Substitutions in a minibinder against a Rhizoctonia solani protein

The target is a Cyanovirin-N domain-containing protein from Rhizoctonia solani.

Target sequence: MPDLRSFDTCQNMRIKQYNWLVATTTTHSGQEAESEIDLNEFIGMGGVKAYWGGRNLSLFSTHLRMDGTVLQFTMVKMSGPKYDPIIEYEDGSINLKEHIWVDHEGKLVYVS

Starting binder sequence: GKEEKAKIVLKLLEFLVEVLEERKDKYKDIYEFFKELLDEVKKMSKKKRVRTLLRFRSFIILKAENYFGSDPNVMKKVYEILNQ

Folding the sequences together gives this model.
């Protein structure tokens, strides 16, 4: 089984193309690598916070950015009737080290 | 007035749906959201359609900038539509 390393071991964590986490990782042999993972595949926006195991984080958020291992963003909250919403904004965050790891080959992986 | 502003938003929504459709494998979720909104506003009475488009105006503009802010060809057209 591959040894998974903490997301804490990565450097230069940033958001590209709005929904992609990009980081500099290290392979098991010590080589640096660049890896990307699509946050929309496993983070959703529900109610008043982001949650793991959902989808489409970027649809209802803006200003996604990294602060260390923590993804920070502004939520786009819609309430009221589906086609007559009130739209409000509220800051949110989610610590990506909770479920993002680095595999043996230096690839970012989501572990549920 | 409100009708004129809503017509501008409708044109913007139509344009963004076209752009997203060409790229829907990358932008599936926003494409589906905007396509559904476009299809539904076309079924609404004029009064409800105007209200709905104005409610979504800021969101539509925000998402255009979020996804296409670094694409000068798309953004040029977005701003041309908004400045009619």
């Amino acid at each position: 089984m591959p040894d998974l390393r903490s997301f804490d071991t990565c450097q230069n964590m940033r958001i590209k193309q709005y929904n992609w986490l990009v980081a500099t990782t290290t392979t098991h042999s010590g080589q640096e690598a660049e890896s990307e993972i699509d946050l929309n595949e496993f983070i959703g926006m529900g109610g008043v916070k982001a949650y793991w195991g959902g989808r489409n984080l970027s649809l209802f958020s803006t200003h996604l950015r990294m602060d260390g291992t923590v993804l920070q963003f502004t939520m786009v909250k819609m309430s009221g009737p589906k086609y007559d919403p009130i739209i409000e904004y509220e800051d949110g965050s989610i610590n990506l080290k909770e479920h993002i790891w680095v595999d043996h080959e230096g690839k970012l992986v989501y572990v549920s | 007035g409100k009708e004129e502003k809503a017509k501008i938003v409708l044109k913007l929504l139509e344009f963004l749906v076209e752009v997203l459709e060409e790229r829907k494998d990358k932008y599936k979720d926003i494409y589906e959201f905007f396509k559904e909104l476009l299809d539904e506003v076309k079924k609404m009475s004029k009064k409800k359609r105007v209200r709905t488009l104005l409610r979504f105006r800021s969101f539509i503009i925000l998402k255009a900038e979020n996804y296409f802010g670094s694409d000068p060809n798309v953004m040029k057209k977005v701003y041309e539509i908004l400045n009619q």

Every structure and outcome here is a computed prediction, and none comes from measurement.

1. How would F33->T, in the binder's first helix, change the predicted interaction with the target? Result: It would weaken it greatly, and the starting design remains the parent. F33 rests against the target's L59, F60 and M78, whereas the threonine candidate has no reliable docked position. A small, polar side chain probably cannot cover this hydrophobic patch as the ring does.

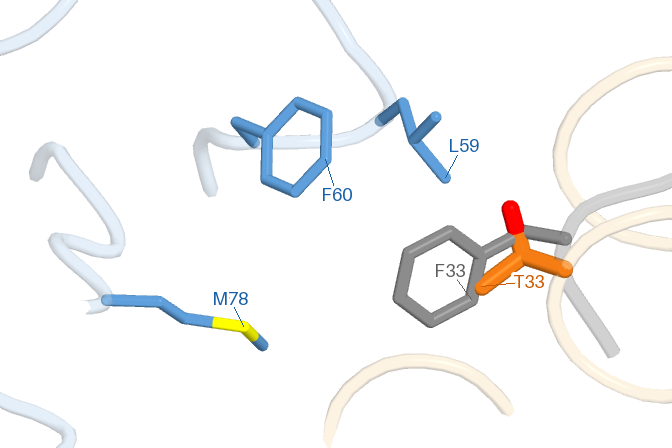
F33->T beside target L59, F60 and M78, with the old side chain gray, the new one orange and target residues blue. The close-ups each come from a single predicted structure, whose polar contacts are dashed; the description keeps to bonds found in a majority of the models.

2. In which direction does predicted binding move with R55->Y and Y67->S, both in the binder's second helix? Result: Steeply downward, so the parent stays. Binder R55 forms a salt bridge with target D84, while Y67 lies against target Y18 and hydrogen-bonds to target S58. The candidate cannot be placed with confidence. Losing either the charge or the ring at 67 could matter, and their effects cannot be separated here.

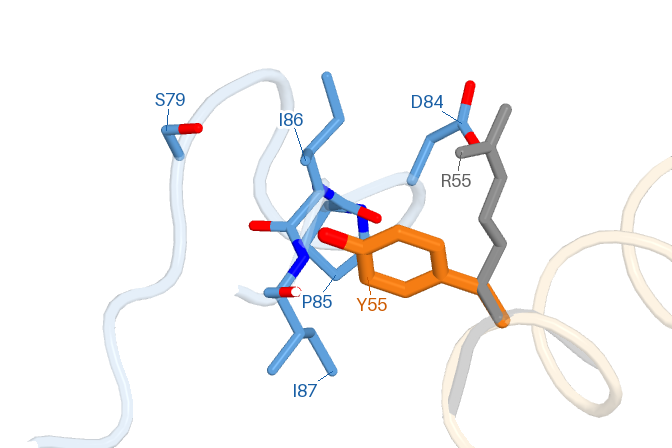
R55->Y near target D84, P85 and I87, with the candidate laid onto the parent's pose.

3. Do D29->E in the first helix and S58->R in the second raise predicted binding? Result: They do, and both are carried forward in a new parent. E29 still touches target N56 but gives up the aspartate's hydrogen bond to it and salt bridge to target R55. Binder R58 lies against target Y89, which the serine only grazes. Binder L62 trades target T62 for Y89, the backbone of binder F59 hydrogen-bonds to Y89, and binder F56 reaches target I87, although binder Y67 loses a hydrogen bond to target S58. Closer engagement of the strand bearing I87 and Y89 may explain the gain, but neither substitution can be credited alone.

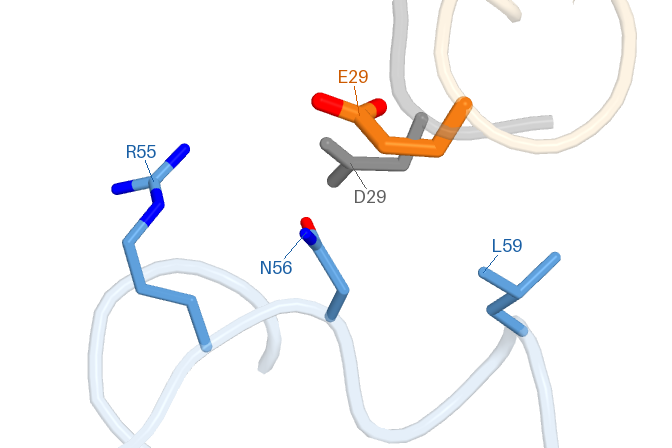
D29->E beside target R55, N56 and L59.

4. Is a candidate with F59->Y, in the second helix, expected to bind better or worse than the parent? Result: Neither; it is about the same, and the parent stays. Either ring contacts target V76 and M78. Tyrosine adds a hydrogen bond to the backbone of target L59, but binder K63 loses its own bond there, and the backbone bond from position 59 to target Y89 disappears. The gains and losses may cancel.

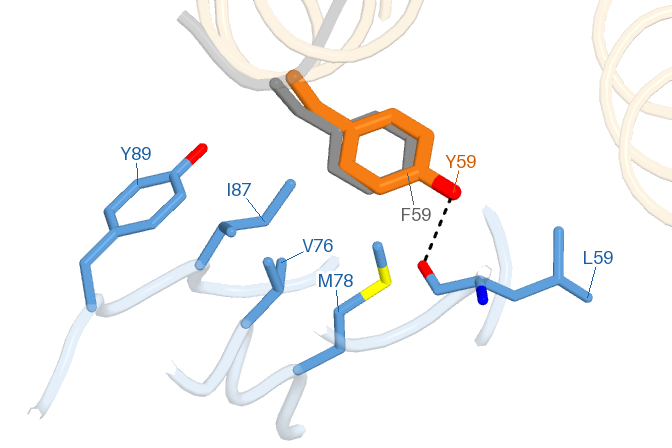
F59->Y among target L59, V76, M78 and Y89.

5. Do E40->M in the first helix and F59->S in the second disrupt the predicted association? Result: Yes, severely, and both are dropped. In the parent, E40 touches target Y83 and F59 covers target V76 and M78; the candidate finds no dependable binding arrangement. Since tyrosine is tolerated at 59, losing the ring over that hydrophobic surface is a plausible cause, though the methionine may contribute.

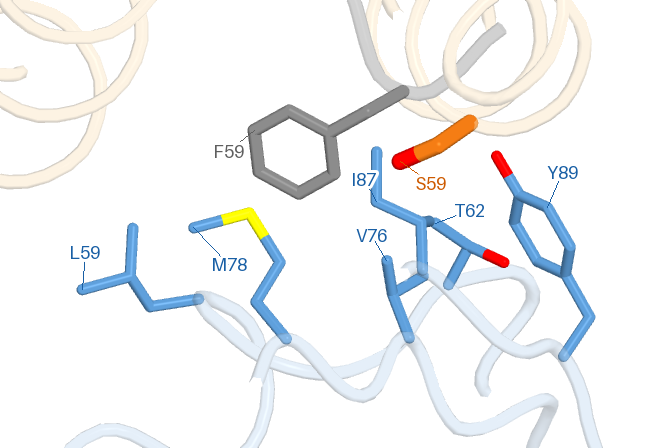
F59->S near target V76, M78, I87 and Y89.

6. Should the candidate with E36->L, in the first helix, bind worse than the parent? Result: Yes, it is predicted to bind worse and is set aside. E36 forms a salt bridge with target K82 and a hydrogen bond with target Y83. Leucine can make neither and hardly reaches those residues, which suggests that this spot calls for a polar, preferably acidic, side chain.

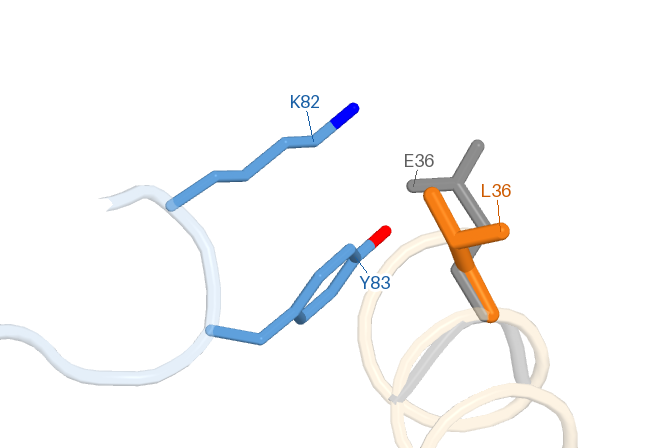
E36->L beside target K82 and Y83.

7. How would R58->P, in the second helix, change the predicted interaction? Result: It would weaken it greatly, so the arginine stays. Proline scarcely touches target Y89, against which R58 rests. Binder L62 regains target T62, but binder F33 loses target M78, binder F56 loses target I87, and binder F59 loses its backbone bond to Y89. Proline lacks the amide hydrogen a helix needs, so backbone distortion may explain these wider losses.

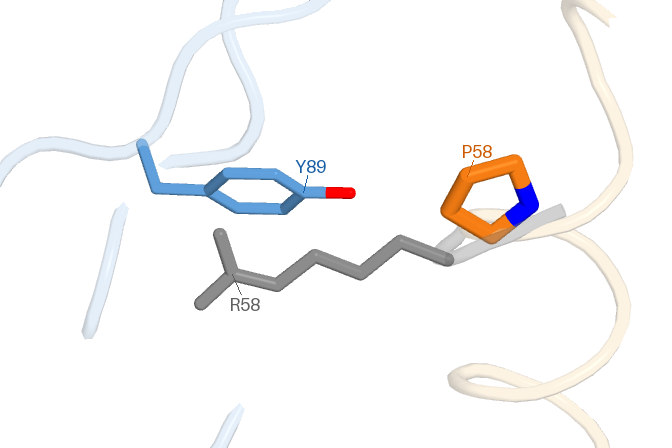
R58->P beside target Y89.

8. Which way does predicted binding go with K26->L in the first helix and K63->T in the second? Result: Downward, and neither is kept. The backbone of K26 hydrogen-bonds to target Y18, which L26 only brushes. K63 hydrogen-bonds to the backbone of target S58, L59 and S61, whereas T63 makes no lasting contact. Threonine is probably too short to reach these groups at the end of a target helix, although the paired substitutions leave the cause uncertain.

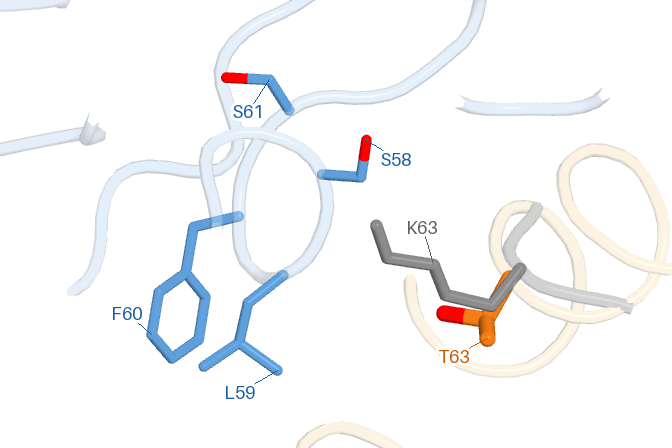
K63->T beside target S58, L59, F60 and S61.

9. Does R55->K, in the second helix, raise predicted binding? Result: It does, and this candidate becomes the parent. Lysine keeps the arginine's contact and salt bridge with target D84 and its hydrogen bonds to the backbone of target D84 and P85. It also settles against P85 itself. The slimmer side chain may fit this loop more closely while supplying the same charge.

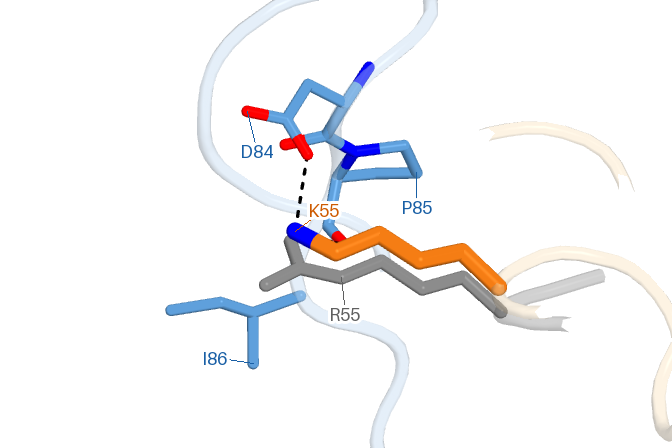
R55->K beside target D84, P85 and I86.

10. Would a candidate with Y67->Q, in the second helix, bind better or worse than the parent? Result: Worse; predicted binding drops, and the tyrosine stays. Both side chains touch target Y18, so the contacts alone do not explain the drop. An aromatic ring may simply offer Y18 a broader, more rigid surface than glutamine does.

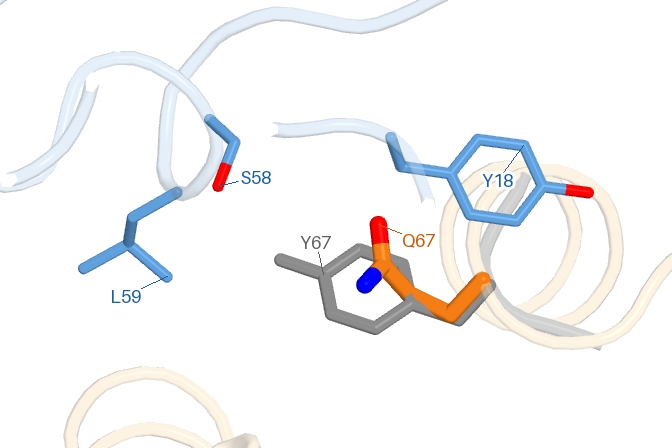
Y67->Q near target Y18, S58 and L59.

11. Does L37->Y, in the first helix, disrupt the predicted association? Result: Yes, association weakens, and the parent stands. Tyrosine meets target Y83 as leucine does, but the surroundings rearrange. Binder F56 gains contact with Y83 and binder F34 with target L59, while binder T52 loses its packing against Y83 and binder K55 its packing against target P85. The larger ring may crowd the space around Y83.

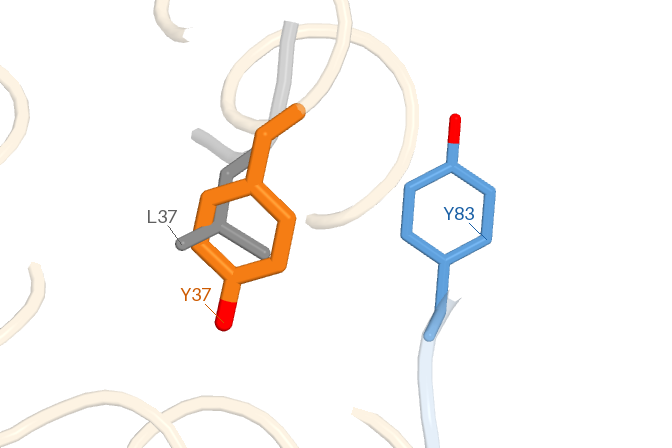
L37->Y beside target Y83.

12. Should the candidate with K26->L and E40->Y, both in the first helix, bind worse than the parent? Result: No, it is predicted to bind about equally, and the parent is retained. L26 loses the lysine's contact with target Q17 but keeps the backbone bond to target Y18. Y40 touches target Y83 as the glutamate does, while binder M44 loses that contact. Both positions appear tolerant, which points toward K63->T as the problem in candidate 8 without proving it.

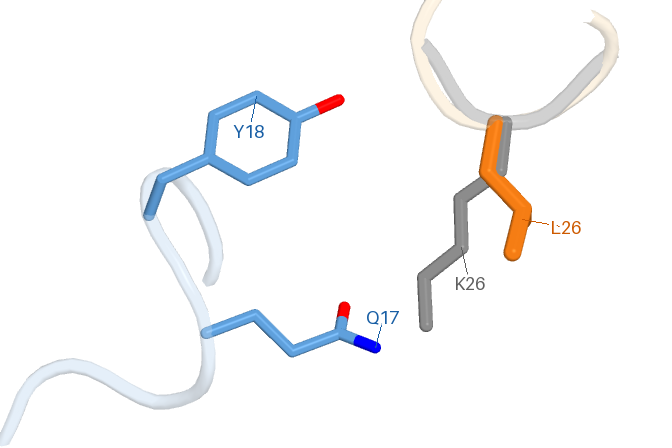
K26->L beside target Q17 and Y18.

13. How would L37->Q, in the first helix, change the predicted interaction? Result: It would weaken it greatly, so leucine stays. Glutamine keeps little of the leucine's contact with target Y83, and binder T52 also stops packing against that ring. A new hydrogen bond from binder E29 to target N56 does not make up for it. Together with the tyrosine candidate, this suggests that position 37 needs a hydrophobic side chain of moderate size.

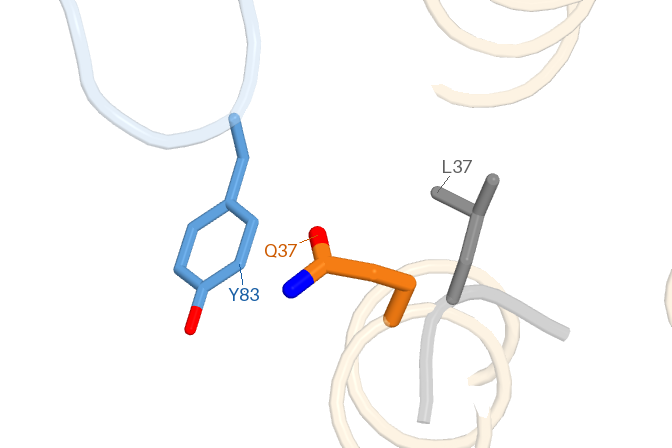
L37->Q beside target Y83.

14. In which direction does predicted binding move with R58->S and K63->Q, both in the second helix? Result: There is no clear change, and neither is carried forward. Binder S58 keeps the contact with target Y89 and adds a hydrogen bond to it. Q63 retains the lysine's bonds to the backbone of target S58 and L59, loses the one to target S61, and touches target T62. Binder K55 loses its bonds to the target backbone. Arginine thus seems dispensable at 58 in this setting, and a long, neutral hydrogen-bond donor may serve at 63.

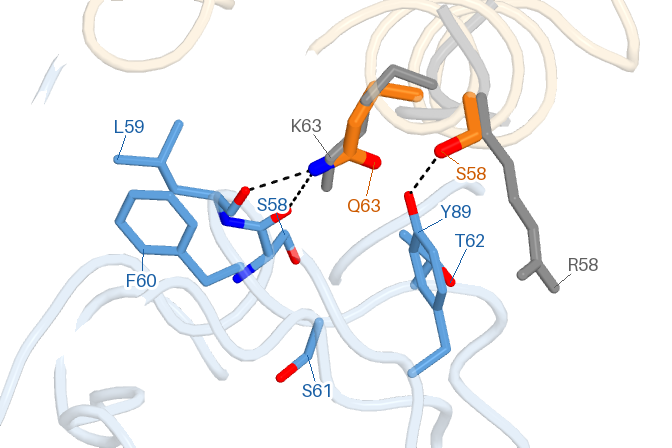
K63->Q and R58->S near target S58, L59, S61, T62 and Y89.

15. Do K26->Y in the first helix and K55->Y in the second raise predicted binding? Result: They don't; they lower it, and both are dropped. The binder shifts on the target. Y26 trades the backbone bond to target Y18 for hydrogen bonds to target Q17, W20 and E36. Y55 touches target M78 and P85 but lacks the lysine's salt bridge to target D84. Binder I30 and F33 lose target L59 and F60 respectively, and binder E29 ends up near the like-charged target D38. Either substitution could drive the shift.

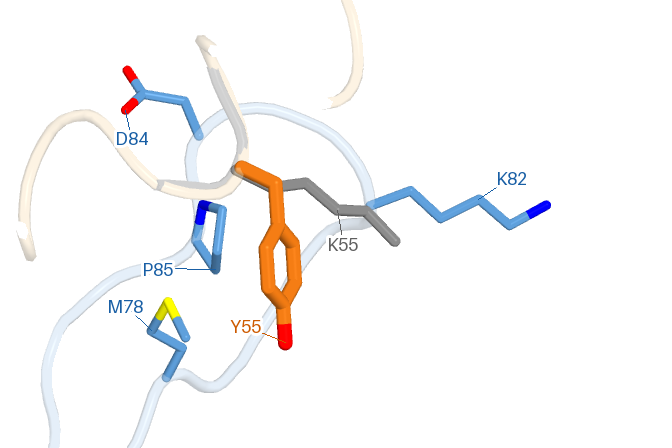
K55->Y near target M78, K82, D84 and P85, with the parent laid onto the candidate's pose.

16. Is a candidate with I30->W in the first helix and K55->Y in the second expected to bind better or worse? Result: Far worse, so the parent stays. I30 rests on target L59 and K55 pairs with target D84, but the candidate yields no trustworthy complex. Tryptophan may be too bulky beside L59. Every candidate with tyrosine at 55 fares poorly, consistent with a need for positive charge there, though each also carries another substitution.

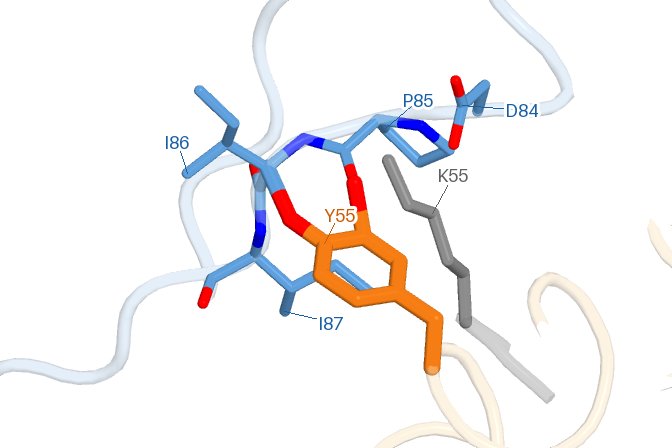
K55->Y near target D84, P85, I86 and I87.

17. Does N66->Q, in the second helix, disrupt the predicted association? Result: No, it promotes it, and this candidate becomes the parent. Asparagine touches target T62 and hydrogen-bonds to the backbone of target H63. Glutamine keeps T62, bonds to the backbone of target S61 instead, and also reaches target Y18. Its extra methylene probably lets it span the gap between these loops.

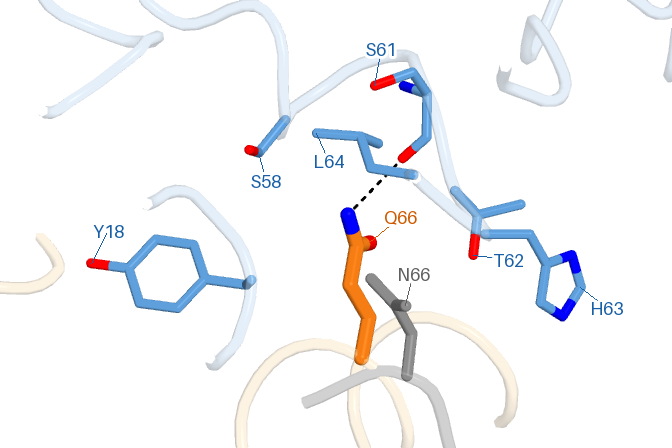
N66->Q among target Y18, S61, T62 and H63.

18. Should the candidate with I61->L and Q66->N, both in the second helix, bind worse than the parent? Result: Yes, predicted binding falls, and the parent stays. Neither isoleucine nor leucine at 61 makes a persistent target contact. N66 hydrogen-bonds to target T62 and the backbone of target H63, but loses the glutamine's contacts with target Y18 and S61. The drop agrees with candidate 17, although an indirect effect of L61 cannot be excluded.

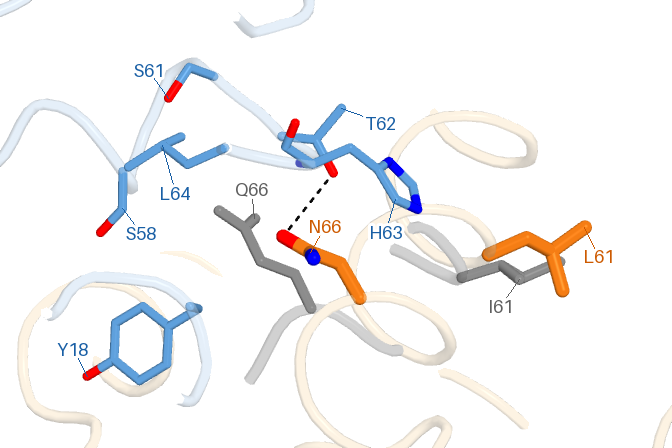
Q66->N and I61->L near target Y18, S61, T62 and H63.

The best design is candidate 17, which carries D29->E, R55->K, S58->R and N66->Q. It is predicted to bind far better than the starting design, with a confidently modelled interface.

Final binder sequence: GKEEKAKIVLKLLEFLVEVLEERKDKYKEIYEFFKELLDEVKKMSKKKRVRTLLKFRRFIILKAEQYFGSDPNVMKKVYEILNQ

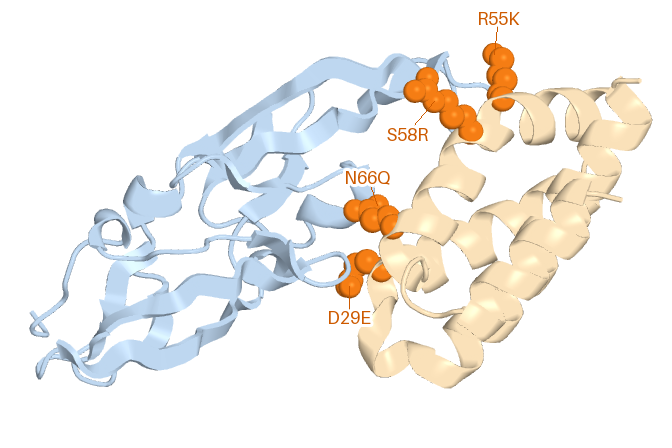
The final complex, with the target pale blue, the binder pale orange and side chains that differ from the start shown as orange spheres.

The predictions favor aromatic rings at binder positions 33 and 59, covering the hydrophobic surface of target L59, F60, V76 and M78, with binder I30 and F56 alongside. At the target's K82 to P85 loop, they favor glutamate at binder position 36 for K82, leucine at 37 for Y83, and lysine at 55 for D84 and P85. Further along the second helix, they favor contact with target Y89 from 58 and 62, a long hydrogen-bond donor at 63 for the target backbone, and glutamine at 66 and tyrosine at 67 against target Y18.

Binder positions 26 and 40 appear more forgiving. The predictions argue against threonine at 33, leucine at 36, tyrosine or glutamine at 37, proline at 58 and glutamine at 67. On the weaker evidence of paired substitutions, they also discourage great bulk at 30, loss of the charge at 55, and short side chains at 59 and 63.